Researcher: The target is the Mth938-like domain-containing protein: MILSEDHSDATYQIQSVSAQAIKINNKTYSHSLIISPEKLIPDWHPTSLDTLTDEDLLLFLAFNTDIILLGTGARSIIPPTKKLACLLEKQFHIECMNTAAACRTYTLLISEGRKVVAGLII

The starting nanobody, numbered sequentially along its chain, is: EVQLVESGGGLVQPGGSLTLSCAASGFSISGYTLAWYRQAPGKKRELVAGVIDDGAIYYMDSVKGRFTISRDNAKNSVYLQMNSLRAEDTAVYYCAALDWAGNLKLYWGQGTLVTVSS

The two are predicted to dock like this:
């Protein structure tokens, strides 16, 4: 299995969000993705919170981050603690919210210079 | 024209309380993400609190339980209630609004100084 990565010298910024798509740096993505200021994974596996696996979550460990945002899709869903255990056991700070809210929170956090990564389920 | 005007900053002793206000004009704050940032001398600006979306509120760890962000759509205003203030809370506090309508860019106020000192 080979991850597709898009590396850019420019900061990855979210420009718009809808239920079906997210626009990042003038490019529109219609599948779940992981975004940080330095790195974008445009083909993230989950299509809903129900399809999220430990393997999907452990991809966040490839990012040097202070906070992980999980966008749970069109509705805000608080996952059971058991679902997130692989990250919580490693003491990662995880905030869960609907995907549009995660996009807004990502935008607020990148302006402060804190390391942030967001997994955005579409 | 979009404007954000902060008020309520000042000098306060450790353990004290202060309420910051931010009045918005030129737009309705309903539908916007609203936030307070602060910048201490020699430090990066940091996100203190945000009213993100329906029911989602963010606080930085060091202010959880001490600060409360709120919005009043009828008064077109956002507030930061700061309790149990500490010297490390000394900073210029900035109100910010994130344009929901499509460009996801921050609009900033001018800032208000909060000094926590004996």
């Amino acid at each position: 299995m080979i991850l597709s990565e898009d590396h850019s010298d420019a900061t990855y910024q979210i420009q718009s969000v809808s239920a079906q798509a997210i626009k990042i740096n003038n490019k529109t993505y219609s599948h779940s993705l992981i975004i940080s200021p330095e790195k974008l994974i445009p083909d993230w596996h989950p299509t809903s919170l129900d399809t999220l696996t430990d393997e999907d979550l452990l991809l966040f460990l490839a990012f040097n981050t202070d906070i992980i945002l999980l966008g749970t899709g069109a509705r805000s869903i608080i996952p059971p603690t058991k679902k997130l255990a692989c990250l919580l056991e490693k003491q990662f700070h995880i905030e869960c919210m609907n995907t549009a809210a995660a996009c807004r929170t990502y935008t607020l956090l990148i302006s402060e210079g804190r390391k942030v990564v967001a997994g955005l389920i579409i | 024209e979009v404007q954000l005007v902060e008020s309520g900053g000042g000098l306060v002793q450790p353990g004290g309380s202060l309420t910051l206000s931010c009045a918005a004009s030129g737009f309705s704050i309903s539908g916007y993400t609203l936030a307070w940032y602060r910048q201490a001398p020699g430090k990066k600006r940091e996100l203190v609190a945000g009213v993100i979306d329906d029911g989602a509120i963010y606080y930085m760890d060091s202010v959880k339980g001490r600060f409360t962000i709120s919005r009043d759509n009828a008064k077109n205003s956002v507030y930061l209630q700061m309790n149990s203030l500490r010297a490390e809370d000394t900073a210029v506090y900035y109100c910010a609004a994130l344009d929901w309508a499509g460009n996801l860019k921050l609009y900033w106020g001018q800032g208000t100084l909060v000094t926590v000192s004996s």

Modeller: Every structure and binding effect discussed here is a computed prediction, not a measurement.

Researcher: Tell me plainly whether L98D helps or harms binding.

Modeller: It harms predicted binding severely. The binder's Leu98, in CDR3, rests against the target's Thr107, and with aspartate there the model finds no reliable binding arrangement. Putting a charge where a nonpolar side chain meets the target is probably costly, since the charge must give up its water.

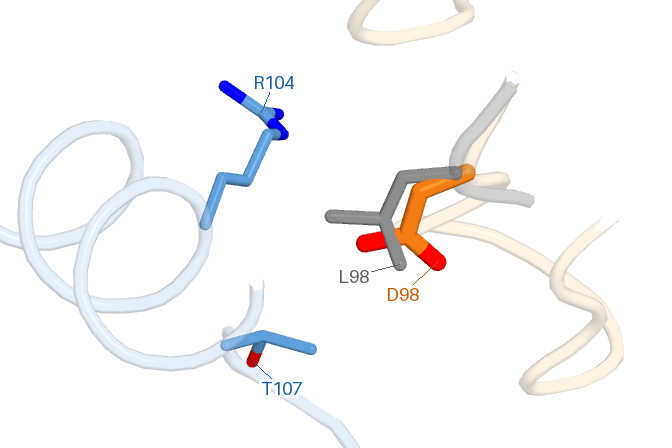
L98D laid onto the parent's pose beside target Arg104 and Thr107, with the old side chain gray, the new one orange and target residues blue. In every panel, a dashed line is a polar contact in that particular model; the text follows the consensus of the predictions, so the two can differ.

Researcher: Classify binding after L104D+L106V as increased, decreased or unchanged.

Modeller: Greatly decreased, by prediction. In the parent's CDR3, Leu104 lies against target Ile14 and Gln15, while Leu106 grazes target Leu108 and Ser111. The variant cannot be placed with confidence. Both swaps remove nonpolar surface, but this round cannot divide the blame between them.

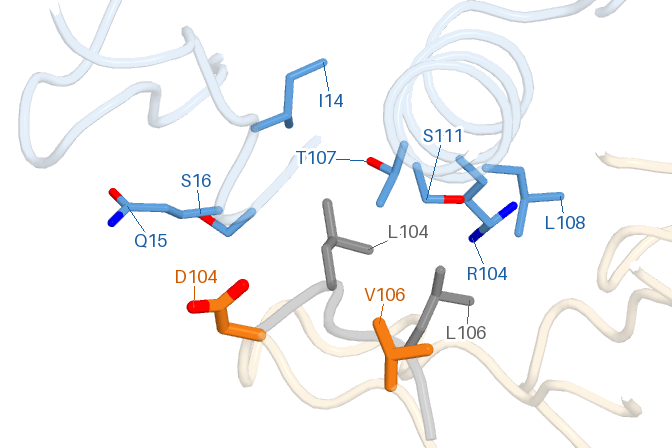
L104D+L106V laid onto the parent's pose, near target Ile14, Gln15, Leu108 and Ser111.

Researcher: How would L98I change the interaction?

Modeller: It would weaken it sharply, the model predicts. Binder Leu98 meets target Thr107, whereas the isoleucine variant has no dependable pose. Isoleucine matches leucine in size and greasiness but branches closer to the backbone, which suggests that shape matters here too.

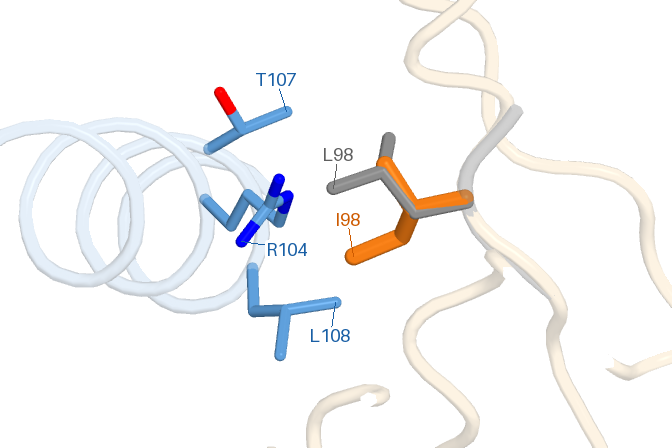
L98I overlaid on the parent's pose, with target Arg104, Thr107 and Leu108.

Researcher: Would the A35W variant bind less well than the parent?

Modeller: Yes, far less well in the prediction. The binder's Ala35, in CDR1, sets its methyl group against target Leu108. With tryptophan, no convincing complex emerges, probably because the large ring takes up room that the target's helix needs.

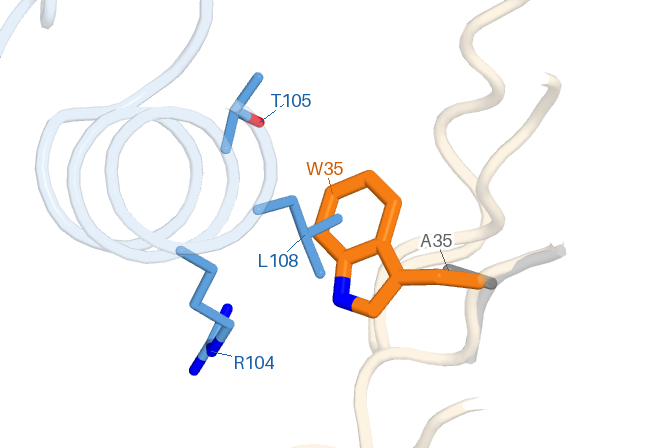
A35W laid onto the parent's pose, with target Arg104, Thr105 and Leu108.

Researcher: Could D53T+Y58W weaken the interaction?

Modeller: Yes, it is expected to weaken it greatly. In the binder's CDR2, Asp53 forms a salt bridge with target Arg104, and Tyr58 leans on target Leu109. The variant's placement is uncertain. Threonine lacks the charge for that bridge and tryptophan adds bulk, so either swap could be responsible.

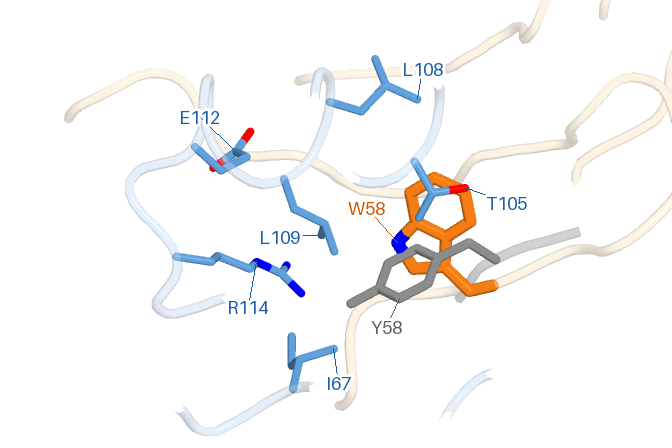
The Y58W swap, with target residues including Thr105, Leu108, Leu109 and Glu112.

Researcher: Does D53K+G102T help or harm?

Modeller: It harms modelled binding badly, and no trustworthy pose remains. Lysine at binder position 53 would face target Arg104 with a like charge, replacing the salt bridge with repulsion. That is a plausible cause, but the binder's CDR3 also loses the flexible Gly102, which brushes target Gln15.

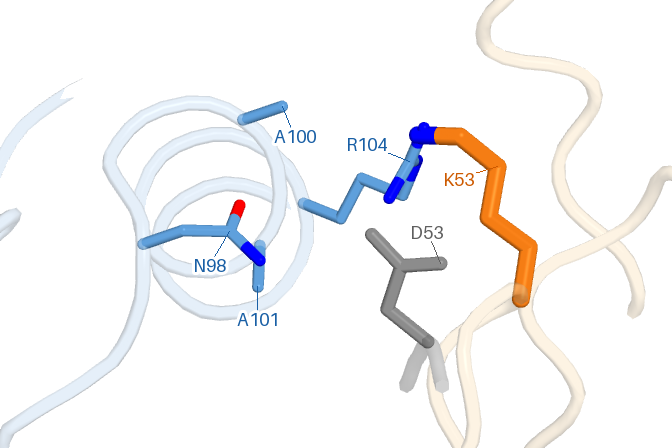
D53K overlaid on the parent's pose, near target Asn98, Ala101 and Arg104.

Researcher: Is binding increased, decreased or unchanged with Y58F?

Modeller: Increased, by prediction, and this variant becomes the parent. Binder Tyr58 lies against target Leu109, whereas Phe58 meets target Met97, Thr105 and Leu108. Without its hydroxyl, the ring may settle more easily on this largely nonpolar patch.

Other contacts adjust. Binder Thr33 trades target Leu108 for Arg104, binder Leu98 picks up target Leu108, and binder Leu104 eases off target Ile14.

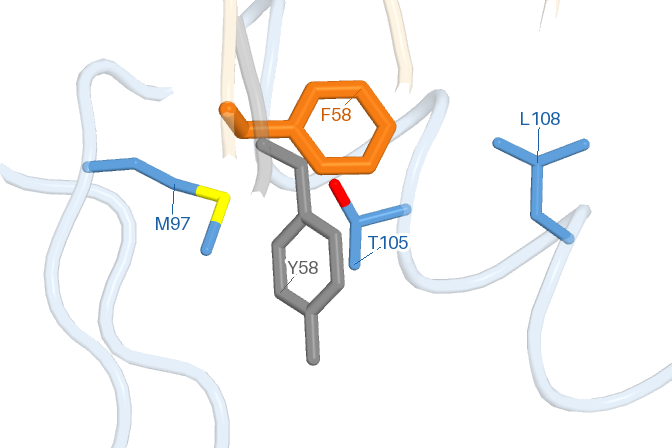
Y58F with the old binder laid onto the new pose, beside target Met97, Thr105 and Leu108.

Researcher: Would L98V bind less well than this new parent?

Modeller: Yes, the predicted loss is large. Binder Leu98 now touches both Thr107 and Leu108 of the target, and the valine variant has no reliable placement. Valine is shorter and branches early, as isoleucine does, so the site seems to need leucine's particular reach and shape.

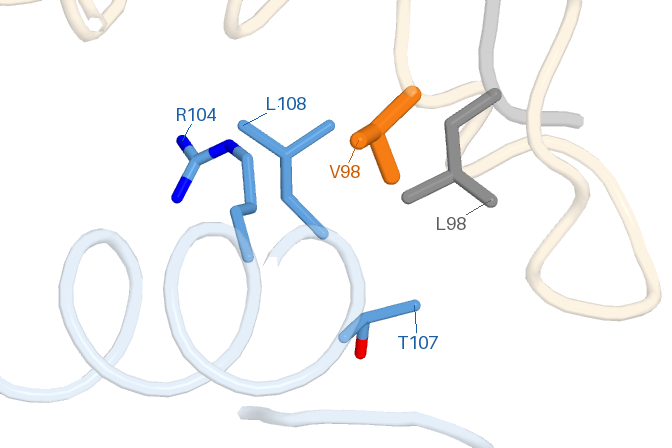
L98V beside target Arg104, Thr107 and Leu108.

Researcher: Could T33S weaken the interaction?

Modeller: Yes, it is predicted to weaken it a great deal. The binder's Thr33, in CDR1, sits against target Arg104, and with serine the model cannot settle on a complex. Serine keeps the hydroxyl but drops the methyl group, which may supply packing or help hold the loop in shape.

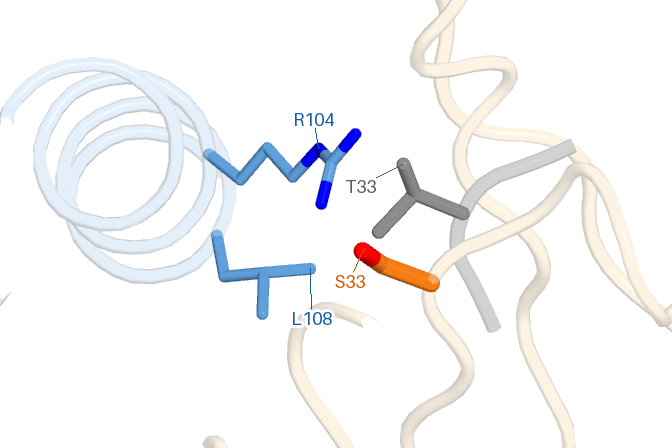
T33S beside target Arg104 and Leu108.

Researcher: Plainly, does F58M+W100V help or harm?

Modeller: It helps predicted binding, and both swaps are carried forward. Binder Met58 keeps target Thr105 but gives up Met97 and Leu108. In the binder's CDR3, Trp100 spans target Ile14, Ser16, Cys103 and Arg104, while Val100 keeps only Arg104.

The pose shifts as well. The binder's framework Tyr37 gains a hydrogen bond to target Ser111, binder Leu98 reaches target Arg104, and binder Thr33 returns from target Arg104 to Leu108. Target Glu95 loses both a salt bridge with binder Lys64 and a close approach to the like charge of binder Asp61. The new side chains may let the whole nanobody seat better, though neither swap can be credited alone.

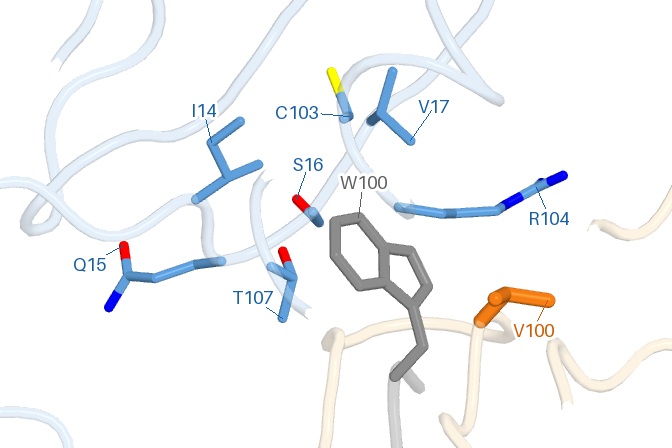
The W100V swap, with target residues including Ile14, Ser16, Cys103 and Arg104.

Researcher: Classify the effect of L106M on binding.

Modeller: Strongly decreased, as computed. Binder Leu106 only skims target Leu3, Leu108 and Ser111, while Met106 presses on Leu108. Meanwhile binder Tyr37 loses its hydrogen bond to target Ser111 and merely rests against it. That loss may contribute, or leucine's shape may support the binder's own loop.

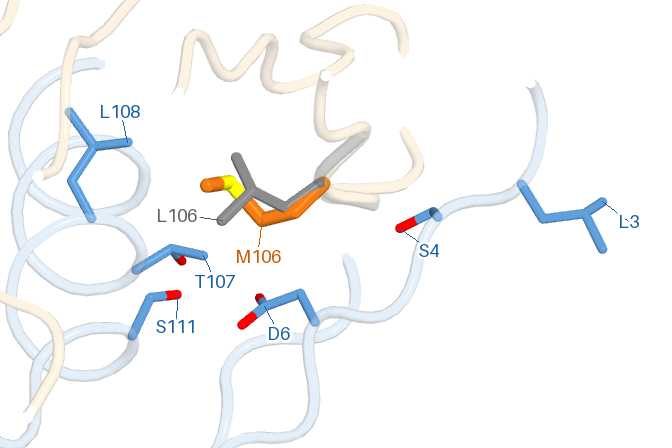
L106M among target residues including Leu3, Leu108 and Ser111.

Researcher: How would D54L change the interaction?

Modeller: It would weaken it severely, according to the prediction. The binder's Asp54, in CDR2, has no consistent partner on the target, yet the leucine variant cannot be docked with confidence. The contacts don't explain this result.

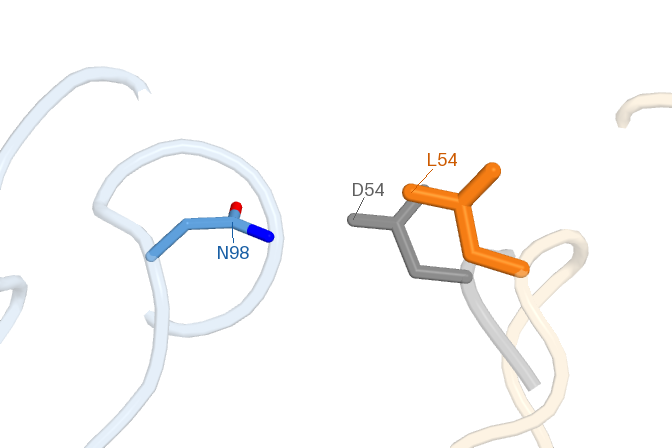
D54L laid onto the parent's pose, near target Asn98.

Researcher: Would the L106I variant bind less well than the parent?

Modeller: Yes, much less well in the model. Binder Leu106 makes only glancing contact with target Leu3, Leu108 and Ser111, but isoleucine leaves no credible pose. Taken with methionine's result, this suggests that leucine has a shaping role that its light contacts don't reveal.

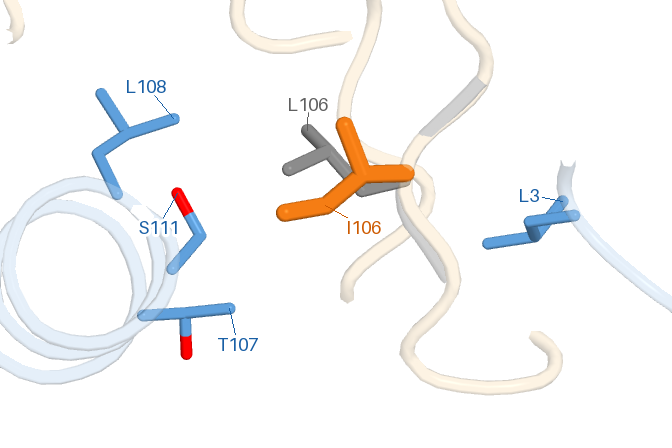
L106I overlaid on the parent's pose, with target Leu3, Thr107, Leu108 and Ser111.

Researcher: Could V100I weaken the interaction?

Modeller: Yes, the expected weakening is large. Binder Ile100 lies against target Arg104 just as Val100 does, and binder Leu104 even gains contact with target Cys103. Nothing in these contacts accounts for so steep a cost from one extra carbon.

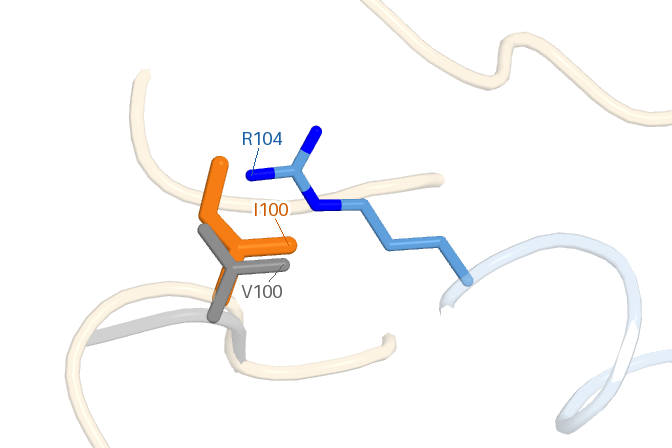
V100I beside target Arg104.

Researcher: Tell me whether D53W helps or harms.

Modeller: It harms predicted binding greatly. Binder Asp53 pairs with target Arg104, and the tryptophan variant has no settled pose. Because this swap comes alone, it shows that the position itself matters, probably through the lost negative charge, although added bulk could contribute.

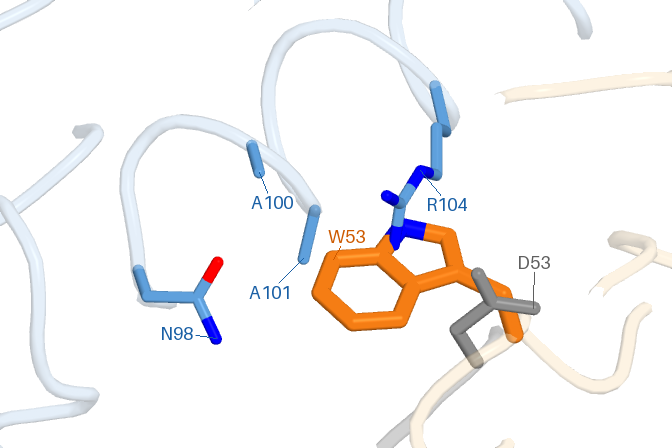
D53W laid onto the parent's pose, with target Asn98, Ala100, Ala101 and Arg104.

Researcher: Is binding increased, decreased or unchanged with D53G+G102T?

Modeller: Heavily decreased, by prediction, with no dependable complex. Glycine cannot replace binder Asp53's salt bridge to target Arg104. Binder Gly102, which skims target Gln15 and Ser16, changes too, so the cause is not isolated. Still, small and large replacements at position 53 all fare poorly, consistent with a need for the charge.

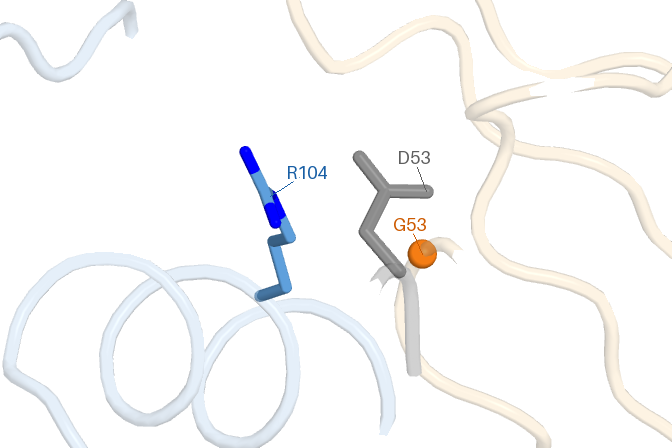
D53G overlaid on the parent's pose, beside target Arg104.

Researcher: How would L104W change the interaction?

Modeller: It would strengthen it, the model predicts, and the variant becomes the parent. Binder Leu104 touches target Ile14 and Gln15, with a backbone hydrogen bond to Gln15. Trp104 lacks that bond but keeps both neighbours and extends across target Ser16, Val17, Cys103, Arg104 and Thr107. Its broad ring probably fills the space between the target's strand and helix.

Elsewhere, binder Arg45 gains a salt bridge with target Asp6, and binder Ile52 gains a backbone hydrogen bond to target Arg104.

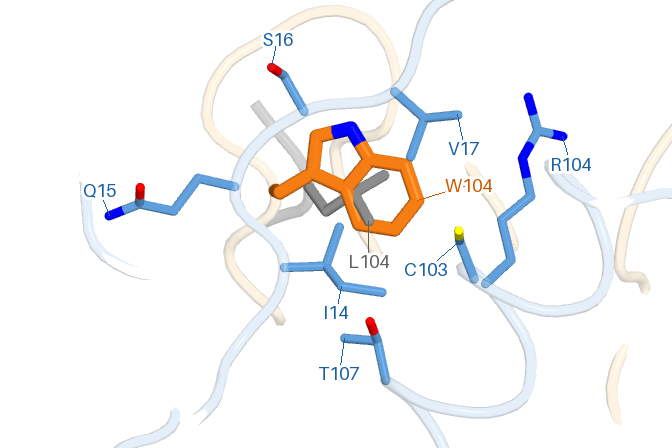
L104W with target Ile14 through Val17, Cys103, Arg104 and Thr107.

Researcher: Would Y107I bind less well than that parent?

Modeller: Yes, less well in the prediction. The binder's Tyr107, in CDR3, rests on target Leu3, whereas Ile107 finds no lasting contact. The bridge from binder Arg45 to target Asp6 disappears, as does the hydrogen bond from binder Ile52 to target Arg104. The ring's reach may help hold the target's N-terminal stretch against the nanobody.

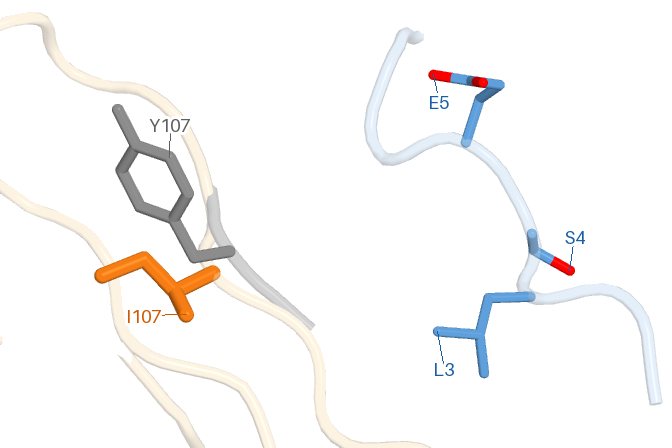
Y107I beside target Leu3, Ser4 and Glu5.

Researcher: Which design is best overall?

Modeller: The one carrying Y58M+W100V+L104W relative to the start. It is predicted to bind far better than the starting nanobody, with a confidently modelled interface. Its sequence is: EVQLVESGGGLVQPGGSLTLSCAASGFSISGYTLAWYRQAPGKKRELVAGVIDDGAIMYMDSVKGRFTISRDNAKNSVYLQMNSLRAEDTAVYYCAALDVAGNWKLYWGQGTLVTVSS

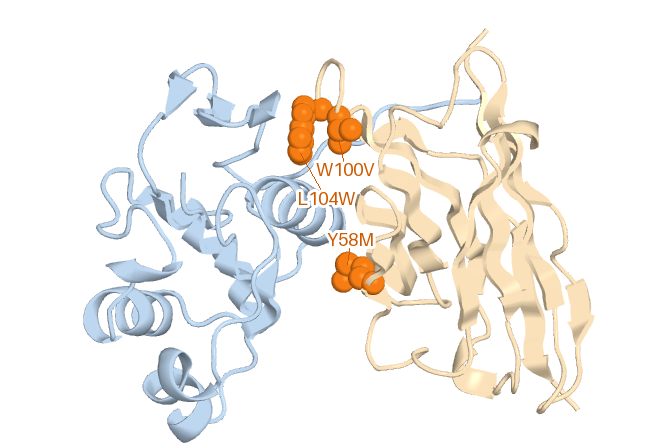
The whole final complex, with the target pale blue, the binder pale orange and side chains that differ from the start as orange spheres.

Researcher: What does this target want from a binder?

Modeller: The predictions favor close, mostly nonpolar packing along the target helix from Ala101 to Glu112. The binder's Thr33 and small Ala35 meet target Leu108, its Leu47 covers target Leu108 and Leu109, and its Tyr37 supplies hydrogen bonds. Binder Leu98 fits against target Thr107. At binder position 58, phenylalanine is preferred to tyrosine, and methionine works alongside Val100.

Target Arg104 is surrounded by binder Ile52, Val100, Trp104 and Asp53. Aspartate is favored there, although the final model shows it packing against the arginine rather than forming the earlier salt bridge. Aromatic rings suit binder positions 104 and 107, the first spanning strand and helix and the second reaching target Leu3. Nearby, the positive binder residues Arg45 and Lys105 pair with target Asp6 and Glu5.

The predictions argue against bulk at binder position 35, aspartate in place of a packing leucine, and replacing binder Asp53 or Asp54. They also discourage assuming that a similar side chain is safe, since small changes at binder Thr33, Leu98, Val100 and Leu106 all carry large predicted costs.